# A nanobody against an AMED_5909 family protein

Target, an AMED_5909 family protein from Pseudonocardiaceae: MDERRPAAVWQDVQACQTLMQVHEALARLRPPKGADAARWVTYRRRSAAAYEQIADIDRGHHHEALYWAQRERTQANEIARHGVPKPGGSGAGQS

Starting nanobody, numbered sequentially along the chain: DVQLVESGGGLVQPGGSLRLSCAASESISGIAMMAWYRQGPGEQRELVAVIADTGFTLYADSVKGRFTISRDNAKNMVYLLMSNLRPEDTAVYYCNRDMEGPWGQGTQVTVSS

All structures and outcomes here are predictions from a structural model, plausible but never checked by measurement.

## The binder's CDR3 and CDR2

The first candidate, Asp98→Tyr in the nanobody's CDR3, was a poorer predicted binder than the starting design, which remained the reference (the best design so far). The swap traded a small acid for a large aromatic ring. Neither molecule could be placed reliably on the target, so contacts could not explain the difference.

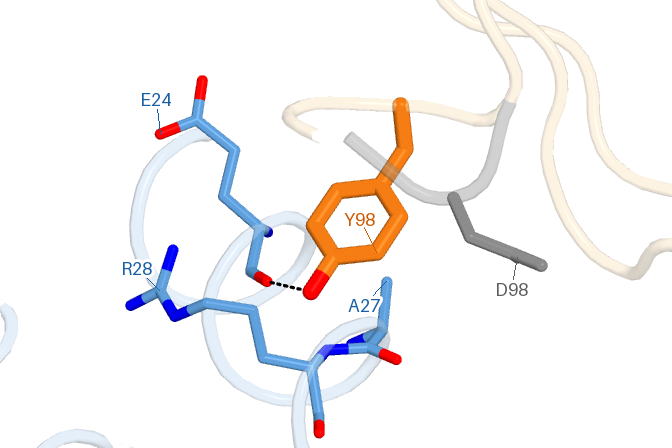
Asp98→Tyr near target Glu24, Ala27 and Arg28, with the old binder laid onto the new pose, the old side chain gray, the new one orange and the target's residues blue. Each close-up shows one of several predicted models, with close polar atoms joined by dashes; some don't hold up in repeat predictions, and the text doesn't count them.

Leu58→His/Tyr59→His/Asp98→Gly, spanning CDR2 and CDR3, was expected to reduce affinity and was dropped. The binding mode stayed uncertain, and no single swap could be blamed.

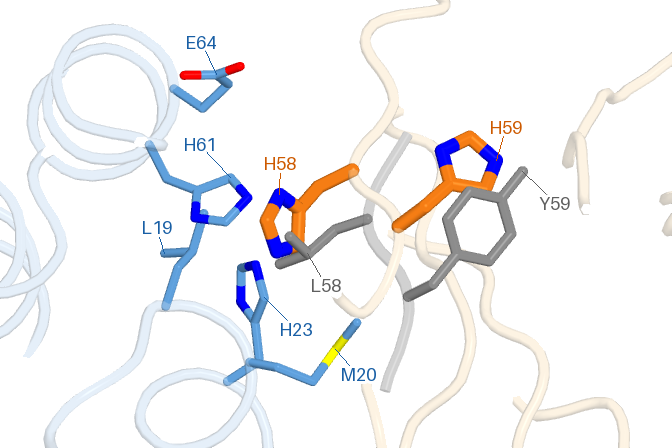
Leu58→His and Tyr59→His beside target Leu19, Met20, His23, His61 and Glu64.

Phe56→Tyr in CDR2 left predicted binding about the same and was not kept. Adding a hydroxyl to the ring did not produce a dependable pose.

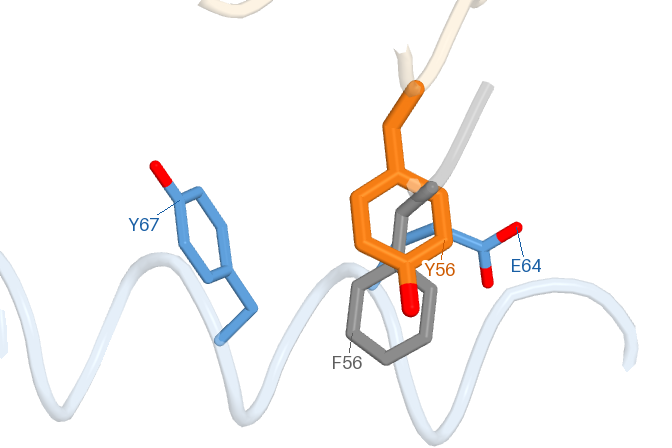
Phe56→Tyr beside target Glu64 and Tyr67.

Leu58→Asp gave a better predicted binder and became the reference. The model now placed the nanobody with confidence, with Asp58 resting against target Met20 and hydrogen-bonding to His61 in a target loop. A carboxylate can accept hydrogen bonds that leucine cannot, which probably helped to settle CDR2 in one place.

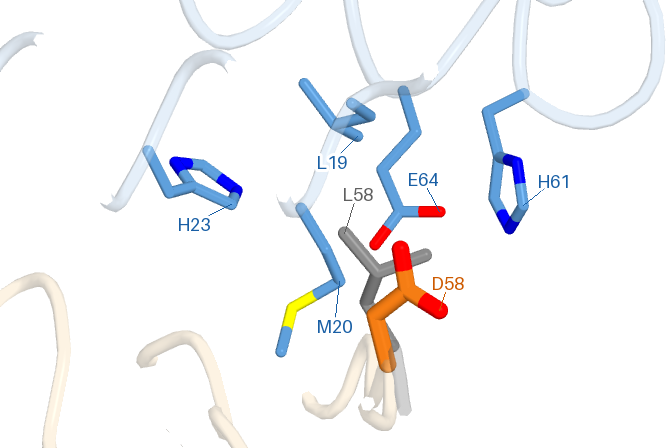
Leu58→Asp among target Leu19, Met20, His23, His61 and Glu64.

Val50→Ser/Ala52→Trp/Glu100→Gln was expected to reduce affinity sharply and was discarded. In the reference, binder Val50 lay against target Met20, Ala52 against Trp68, and Glu100 formed a salt bridge with Arg30. The candidate had no reliable pose. Lost hydrophobic contact, crowding by the tryptophan and the missing charge were all possible causes.

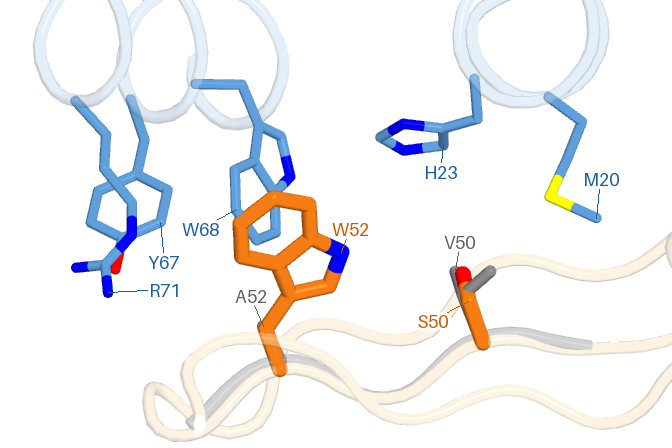
Ala52→Trp and Val50→Ser, laid onto the earlier design's pose, near target Met20, His23, Tyr67, Trp68 and Arg71.

## Around the target's arginines and His23

Ala32→Gln in CDR1 made a poorer predicted binder and was set aside. The alanine had touched target Trp68 and Arg71. Glutamine stayed against Arg71 and hydrogen-bonded to it and to Gln75, but left Trp68. The new bonds may not have repaid the lost aromatic contact, since exposed polar groups already bond well with water.

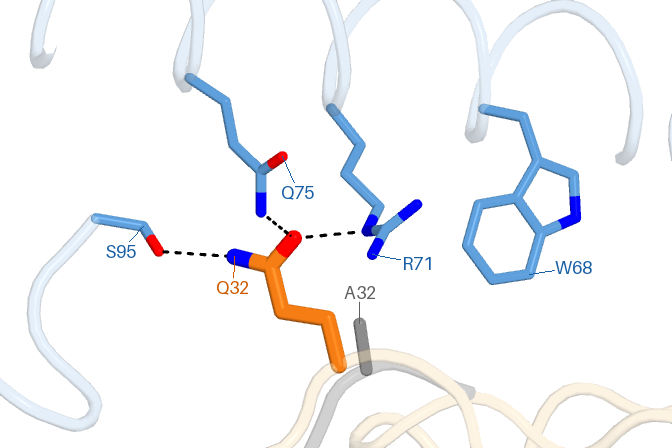
Ala32→Gln with target Trp68, Arg71, Gln75 and Ser95.

With Glu100→Gly in CDR3, predicted affinity was essentially unchanged, and the reference stood. The salt bridge to target Arg30 dwindled to a glancing contact, while binder Gln44 picked up target Arg5. Either the bridge was worth little in this pose or other changes offset its loss.

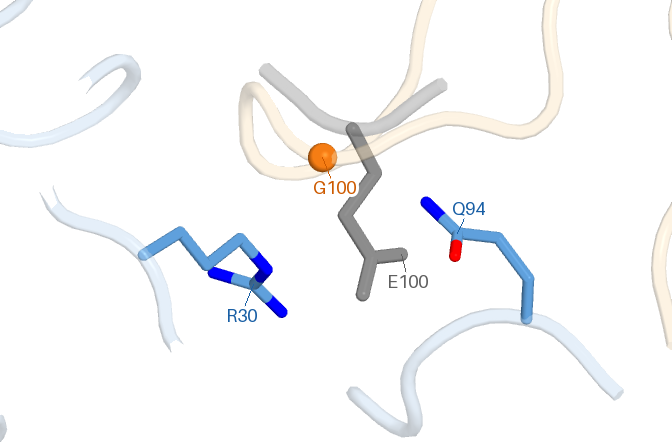
Glu100→Gly near target Arg30 and Gln94.

Next door, Met99→Pro produced a far poorer predicted binder and was rejected. Methionine had lain across His23 and Ala27 on a target helix, whereas the proline candidate could not be placed with confidence. Proline has little reach and restricts the backbone, so it may have both removed that contact and distorted CDR3.

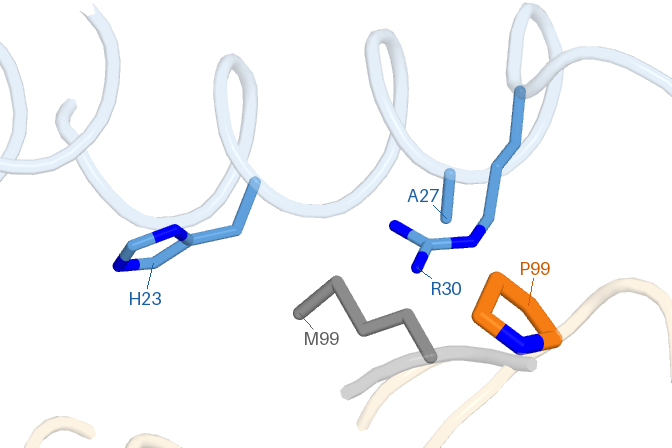
Met99→Pro, laid onto the earlier design's pose, beside target His23, Ala27 and Arg30.

Tyr59→Phe in CDR2 made no appreciable difference to predicted binding and was not adopted. Both rings only grazed target Met20, although binder Phe56 gained a contact with target His61. The hydroxyl appeared dispensable.

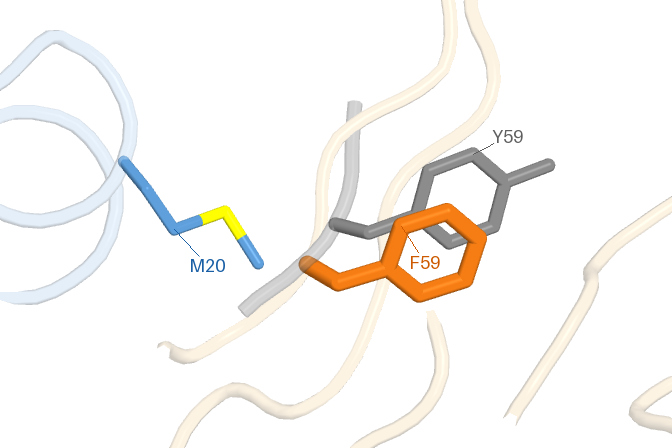
Tyr59→Phe beside target Met20.

Ala32→Glu/Asp58→Ser/Met99→Phe was expected to enhance affinity, and all three swaps entered the reference. The pose shifted. Binder position 32 left target Trp68 and Arg71 to form salt bridges with Arg30 and Arg44. Position 58 exchanged Met20 and His61 for hydrogen bonds to His23 and Trp68, while Phe99 covered His23 and Ala27 as methionine had.

The shift also brought the binder's framework Tyr37 into a hydrogen bond with target Glu24, and binder Val50 onto Trp68. Binder Met33 lost target His23, and binder Asp53 and Thr54 lost Tyr67. With so much moving at once, this candidate alone could not show which swap helped.

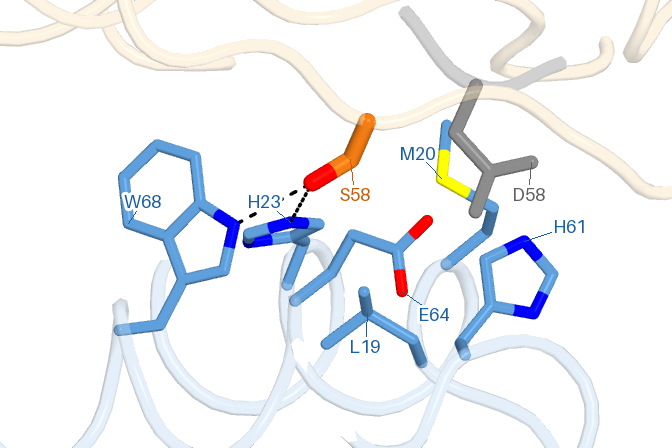
Asp58→Ser among target Leu19, Met20, His23, His61, Glu64 and Trp68.

Reverting one of those swaps, Glu32→Ala, gave a poorer predicted binder, so the glutamate stayed. Alanine lost the salt bridges to target Arg30 and Arg44 and merely brushed Arg71. Binder Ile31 and Met33 gained contacts with Arg71, and the Leu47 backbone bonded to target Glu24, but the Tyr37 bond to Glu24 and the Tyr59 backbone bond to target His61 disappeared. The acid thus seemed to hold the wider pose in place, something neutral glutamine, tried earlier, had no charge to do in the same way.

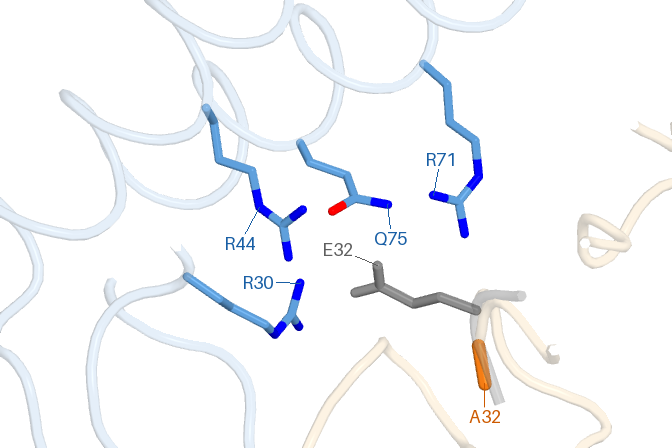
Glu32→Ala with target Arg30, Arg44, Arg71 and Gln75.

Glu100→Asp was expected to reduce affinity and was not retained. In this pose the glutamate only skimmed target Arg30, and the shorter aspartate made no lasting contact. Hydrogen bonds from binder Tyr37 to target Glu24 and from binder Ser58 to target His23 also vanished. The cost may therefore have been indirect, through the way CDR3 seated the nanobody.

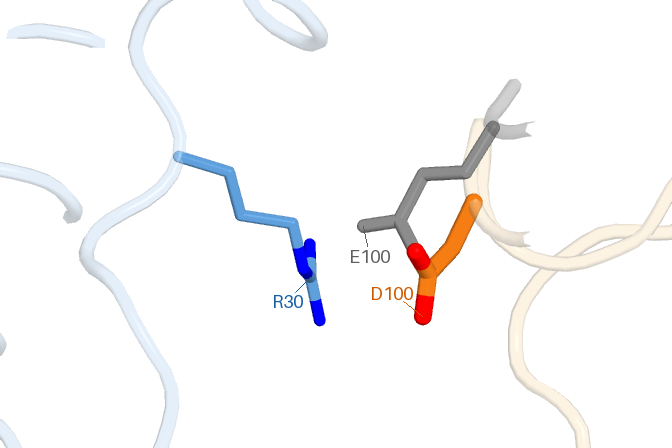
Glu100→Asp near target Arg30.

## The helical surface from Met20 to Trp68

Val50→Thr/Ala52→Asp/Ser58→Asn, all in CDR2, yielded a poorer predicted binder and was dropped. Binder position 50 moved from target Trp68 to Met20. Asp52 stayed against Trp68 and added a hydrogen bond to Tyr67 and a salt bridge with Arg71. Asn58 touched Glu64 but lacked the serine's bonds to His23 and Trp68, and binder Phe56 also lost Trp68. The new polar contacts apparently did not offset the disturbance around that tryptophan, though the swaps could not be judged separately.

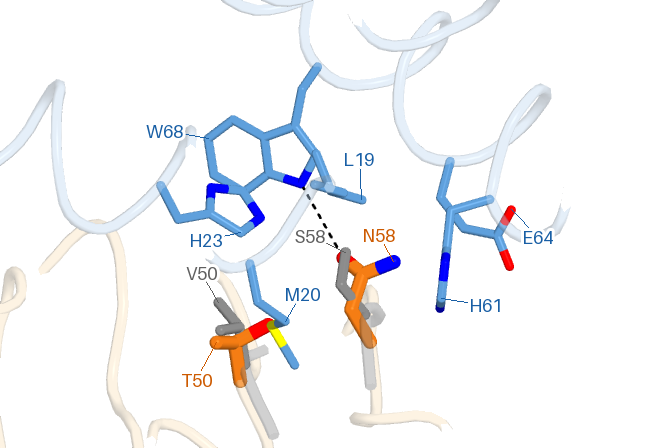
Ser58→Asn and Val50→Thr near target Leu19, Met20, His23, His61, Glu64 and Trp68.

Phe99→Leu in CDR3 was a better predicted binder and took over as the reference. Leucine covered target His23 and Ala27 just as phenylalanine had, and binder Val50 lost its contact with target Trp68. These contacts did not explain the gain, although a smaller aliphatic side chain may fit the helix surface more comfortably than a rigid ring.

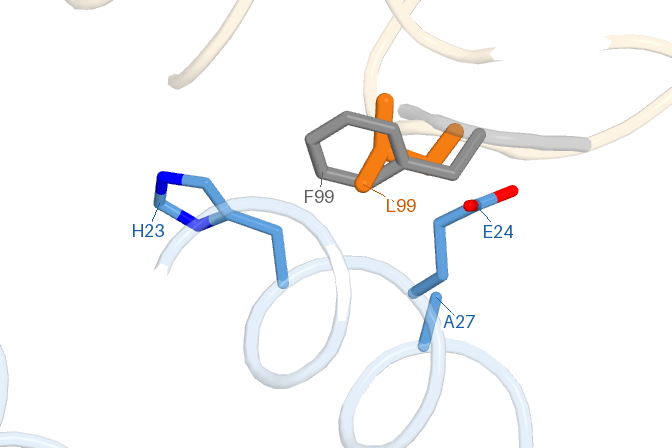
Phe99→Leu against target His23, Glu24 and Ala27.

Ser58→Asp was expected to enhance affinity and was carried forward. In the Leu99 reference, the serine made only faint contact with its surroundings. Aspartate sat against target Leu19, Met20 and Glu64 and hydrogen-bonded to His23 and Trp68. Its longer reach and its carboxylate probably suited the ring NH groups of those residues, despite the nearby acid. Serine had thus entered as part of an improved candidate without being the best predicted choice in this setting.

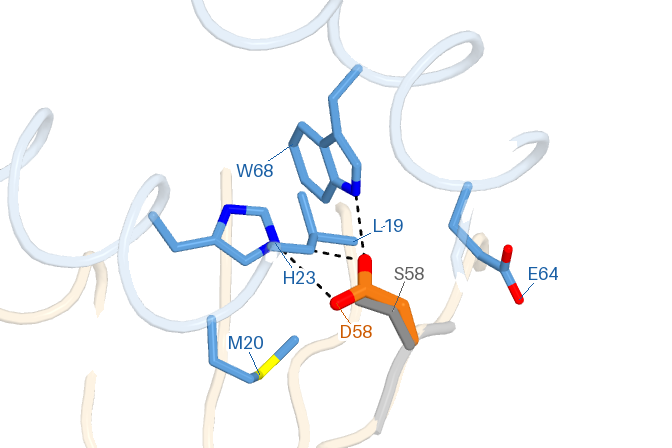
Ser58→Asp among target Leu19, Met20, His23, Glu64 and Trp68.

Ala52→Asp, this time alone, was a much poorer predicted binder and was discarded. Alanine's methyl group had rested on target Trp68, and with aspartate the pose became unreliable. Pressing a charge against an aromatic surface strips away its water, a plausible cost here. Together with the earlier candidates carrying tryptophan or aspartate, this suggested a preference for a small nonpolar residue.

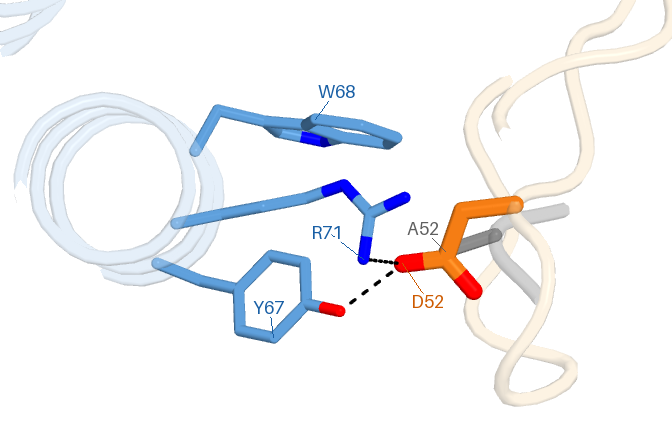
Ala52→Asp near target Tyr67, Trp68 and Arg71.

## Contacts at Tyr67 and Ala27

Phe56→Met/Leu99→His/Glu100→Asp was expected to reduce affinity greatly, leaving the reference in place. Binder Met56 kept the phenylalanine's contacts with target Glu64 and Tyr67 and added Trp68. His99, however, left His23, Glu24 and Ala27 for Arg28, and Asp100 had no persistent partner.

Binder Asp98 gained a salt bridge with target Arg30, and binder Asp61 a hydrogen bond to target His61, while the bonds from binder Tyr37 to Glu24 and from binder Lys64 to the Gly60 backbone broke. The CDR3 swaps were plausible culprits, especially as Asp100 alone had lowered predicted affinity earlier, but the cost could not be apportioned.

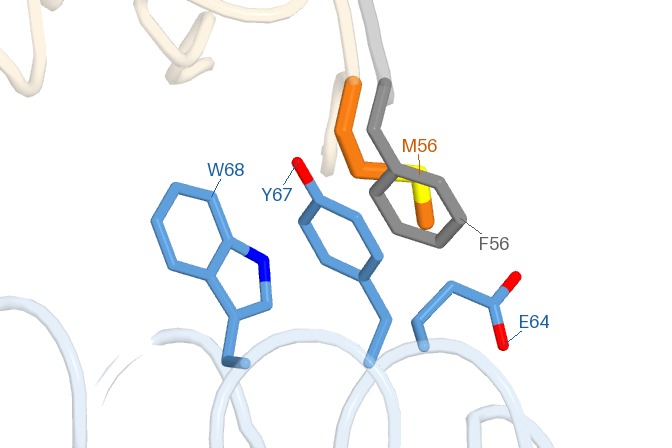
Phe56→Met beside target Glu64, Tyr67 and Trp68.

Thr54→Arg in CDR2 made a far poorer predicted binder and was rejected. Threonine had hydrogen-bonded to target Tyr67, whereas arginine only leaned on it. The pose shifted, and binder Glu32 lost its salt bridge with target Arg30. A long, positive side chain may have been hard to accommodate near target Arg71, with consequences reaching as far as CDR1.

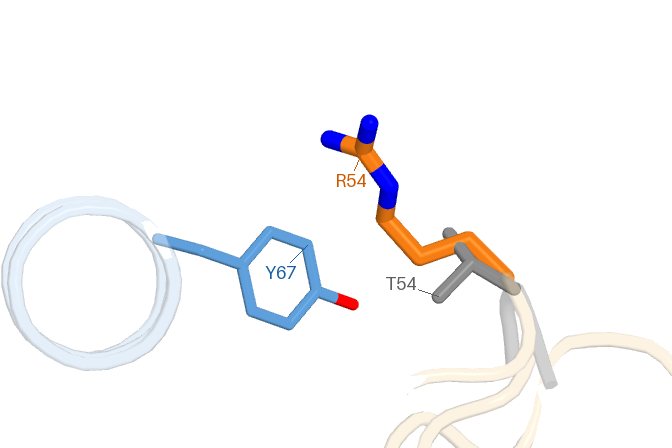
Thr54→Arg beside target Tyr67, with the old binder laid onto the new pose.

Leu99→Asn was expected to reduce affinity and was not kept. Leucine had spanned target His23, Glu24 and Ala27, but the similarly sized, polar asparagine retained only Ala27. Binder Tyr37 lost its bond to Glu24, and binder Glu32 came close to the like charge of target Glu72, although binder Asp98 gained contact with Arg30. The comparison suggested that this position needed hydrophobic character as well as a suitable size.

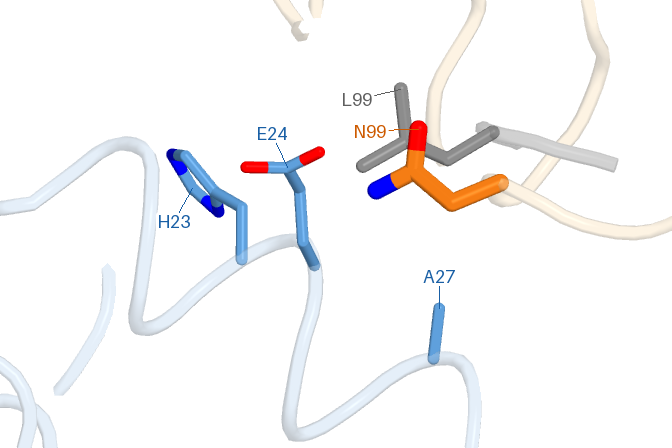
Leu99→Asn against target His23, Glu24 and Ala27.

## The resulting complex

The best design overall was the reference established by Ser58→Asp, which differed from the start by Ala32→Glu/Leu58→Asp/Met99→Leu. It was a far better predicted binder than the starting nanobody, with a confidently modelled interface.

Its sequence: DVQLVESGGGLVQPGGSLRLSCAASESISGIEMMAWYRQGPGEQRELVAVIADTGFTDYADSVKGRFTISRDNAKNMVYLLMSNLRPEDTAVYYCNRDLEGPWGQGTQVTVSS

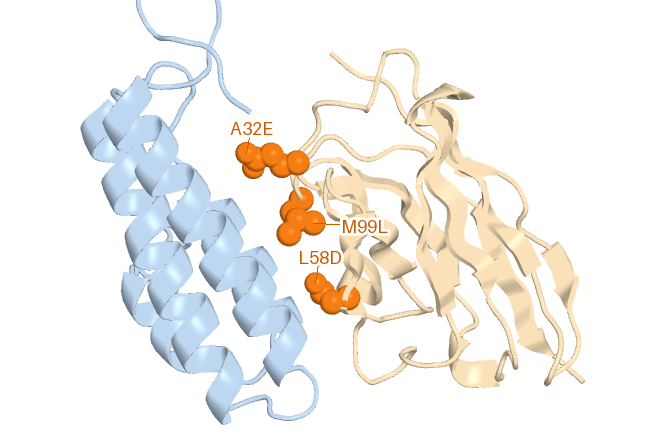
The whole final complex, with the target pale blue, the binder pale orange and the side chains that differ from the start as orange spheres.

## What this target wants from a binder

The predictions favored an acid at binder position 32, where glutamate paired with target Arg30 and Arg44, and aspartate at 58, where it accepted hydrogen bonds from His23 and Trp68. At 99 they favored a moderately sized hydrophobic side chain lying over His23, Glu24 and Ala27. Leucine outranked phenylalanine and asparagine there, but was never compared directly with methionine.

In CDR2, the model preferred keeping small, nonpolar Ala52 against target Trp68 and short, hydrogen-bonding Thr54 at Tyr67. Binder Met33, Val50, Asp53 and Phe56 lined the same helical surface. The framework also took part, with Tyr37 bonded to target Glu24, Leu47 against Met20, His23 and Glu24, and binder Lys64 paired with target Glu64. These supporting roles rested on modelled contacts, as did one possible liability, the closeness of binder Asp61 to target Asp58.

The predictions argued against proline or polar residues at binder position 99, aspartate at 52 or 100, arginine at 54, and removing the charge at 32. They also discouraged counting a new hydrogen bond or salt bridge as a gain in itself. Several poorer predicted binders acquired one while giving up contact with target Trp68 or the Tyr37 bond to Glu24, so each swap was best judged by its effect on the whole interface.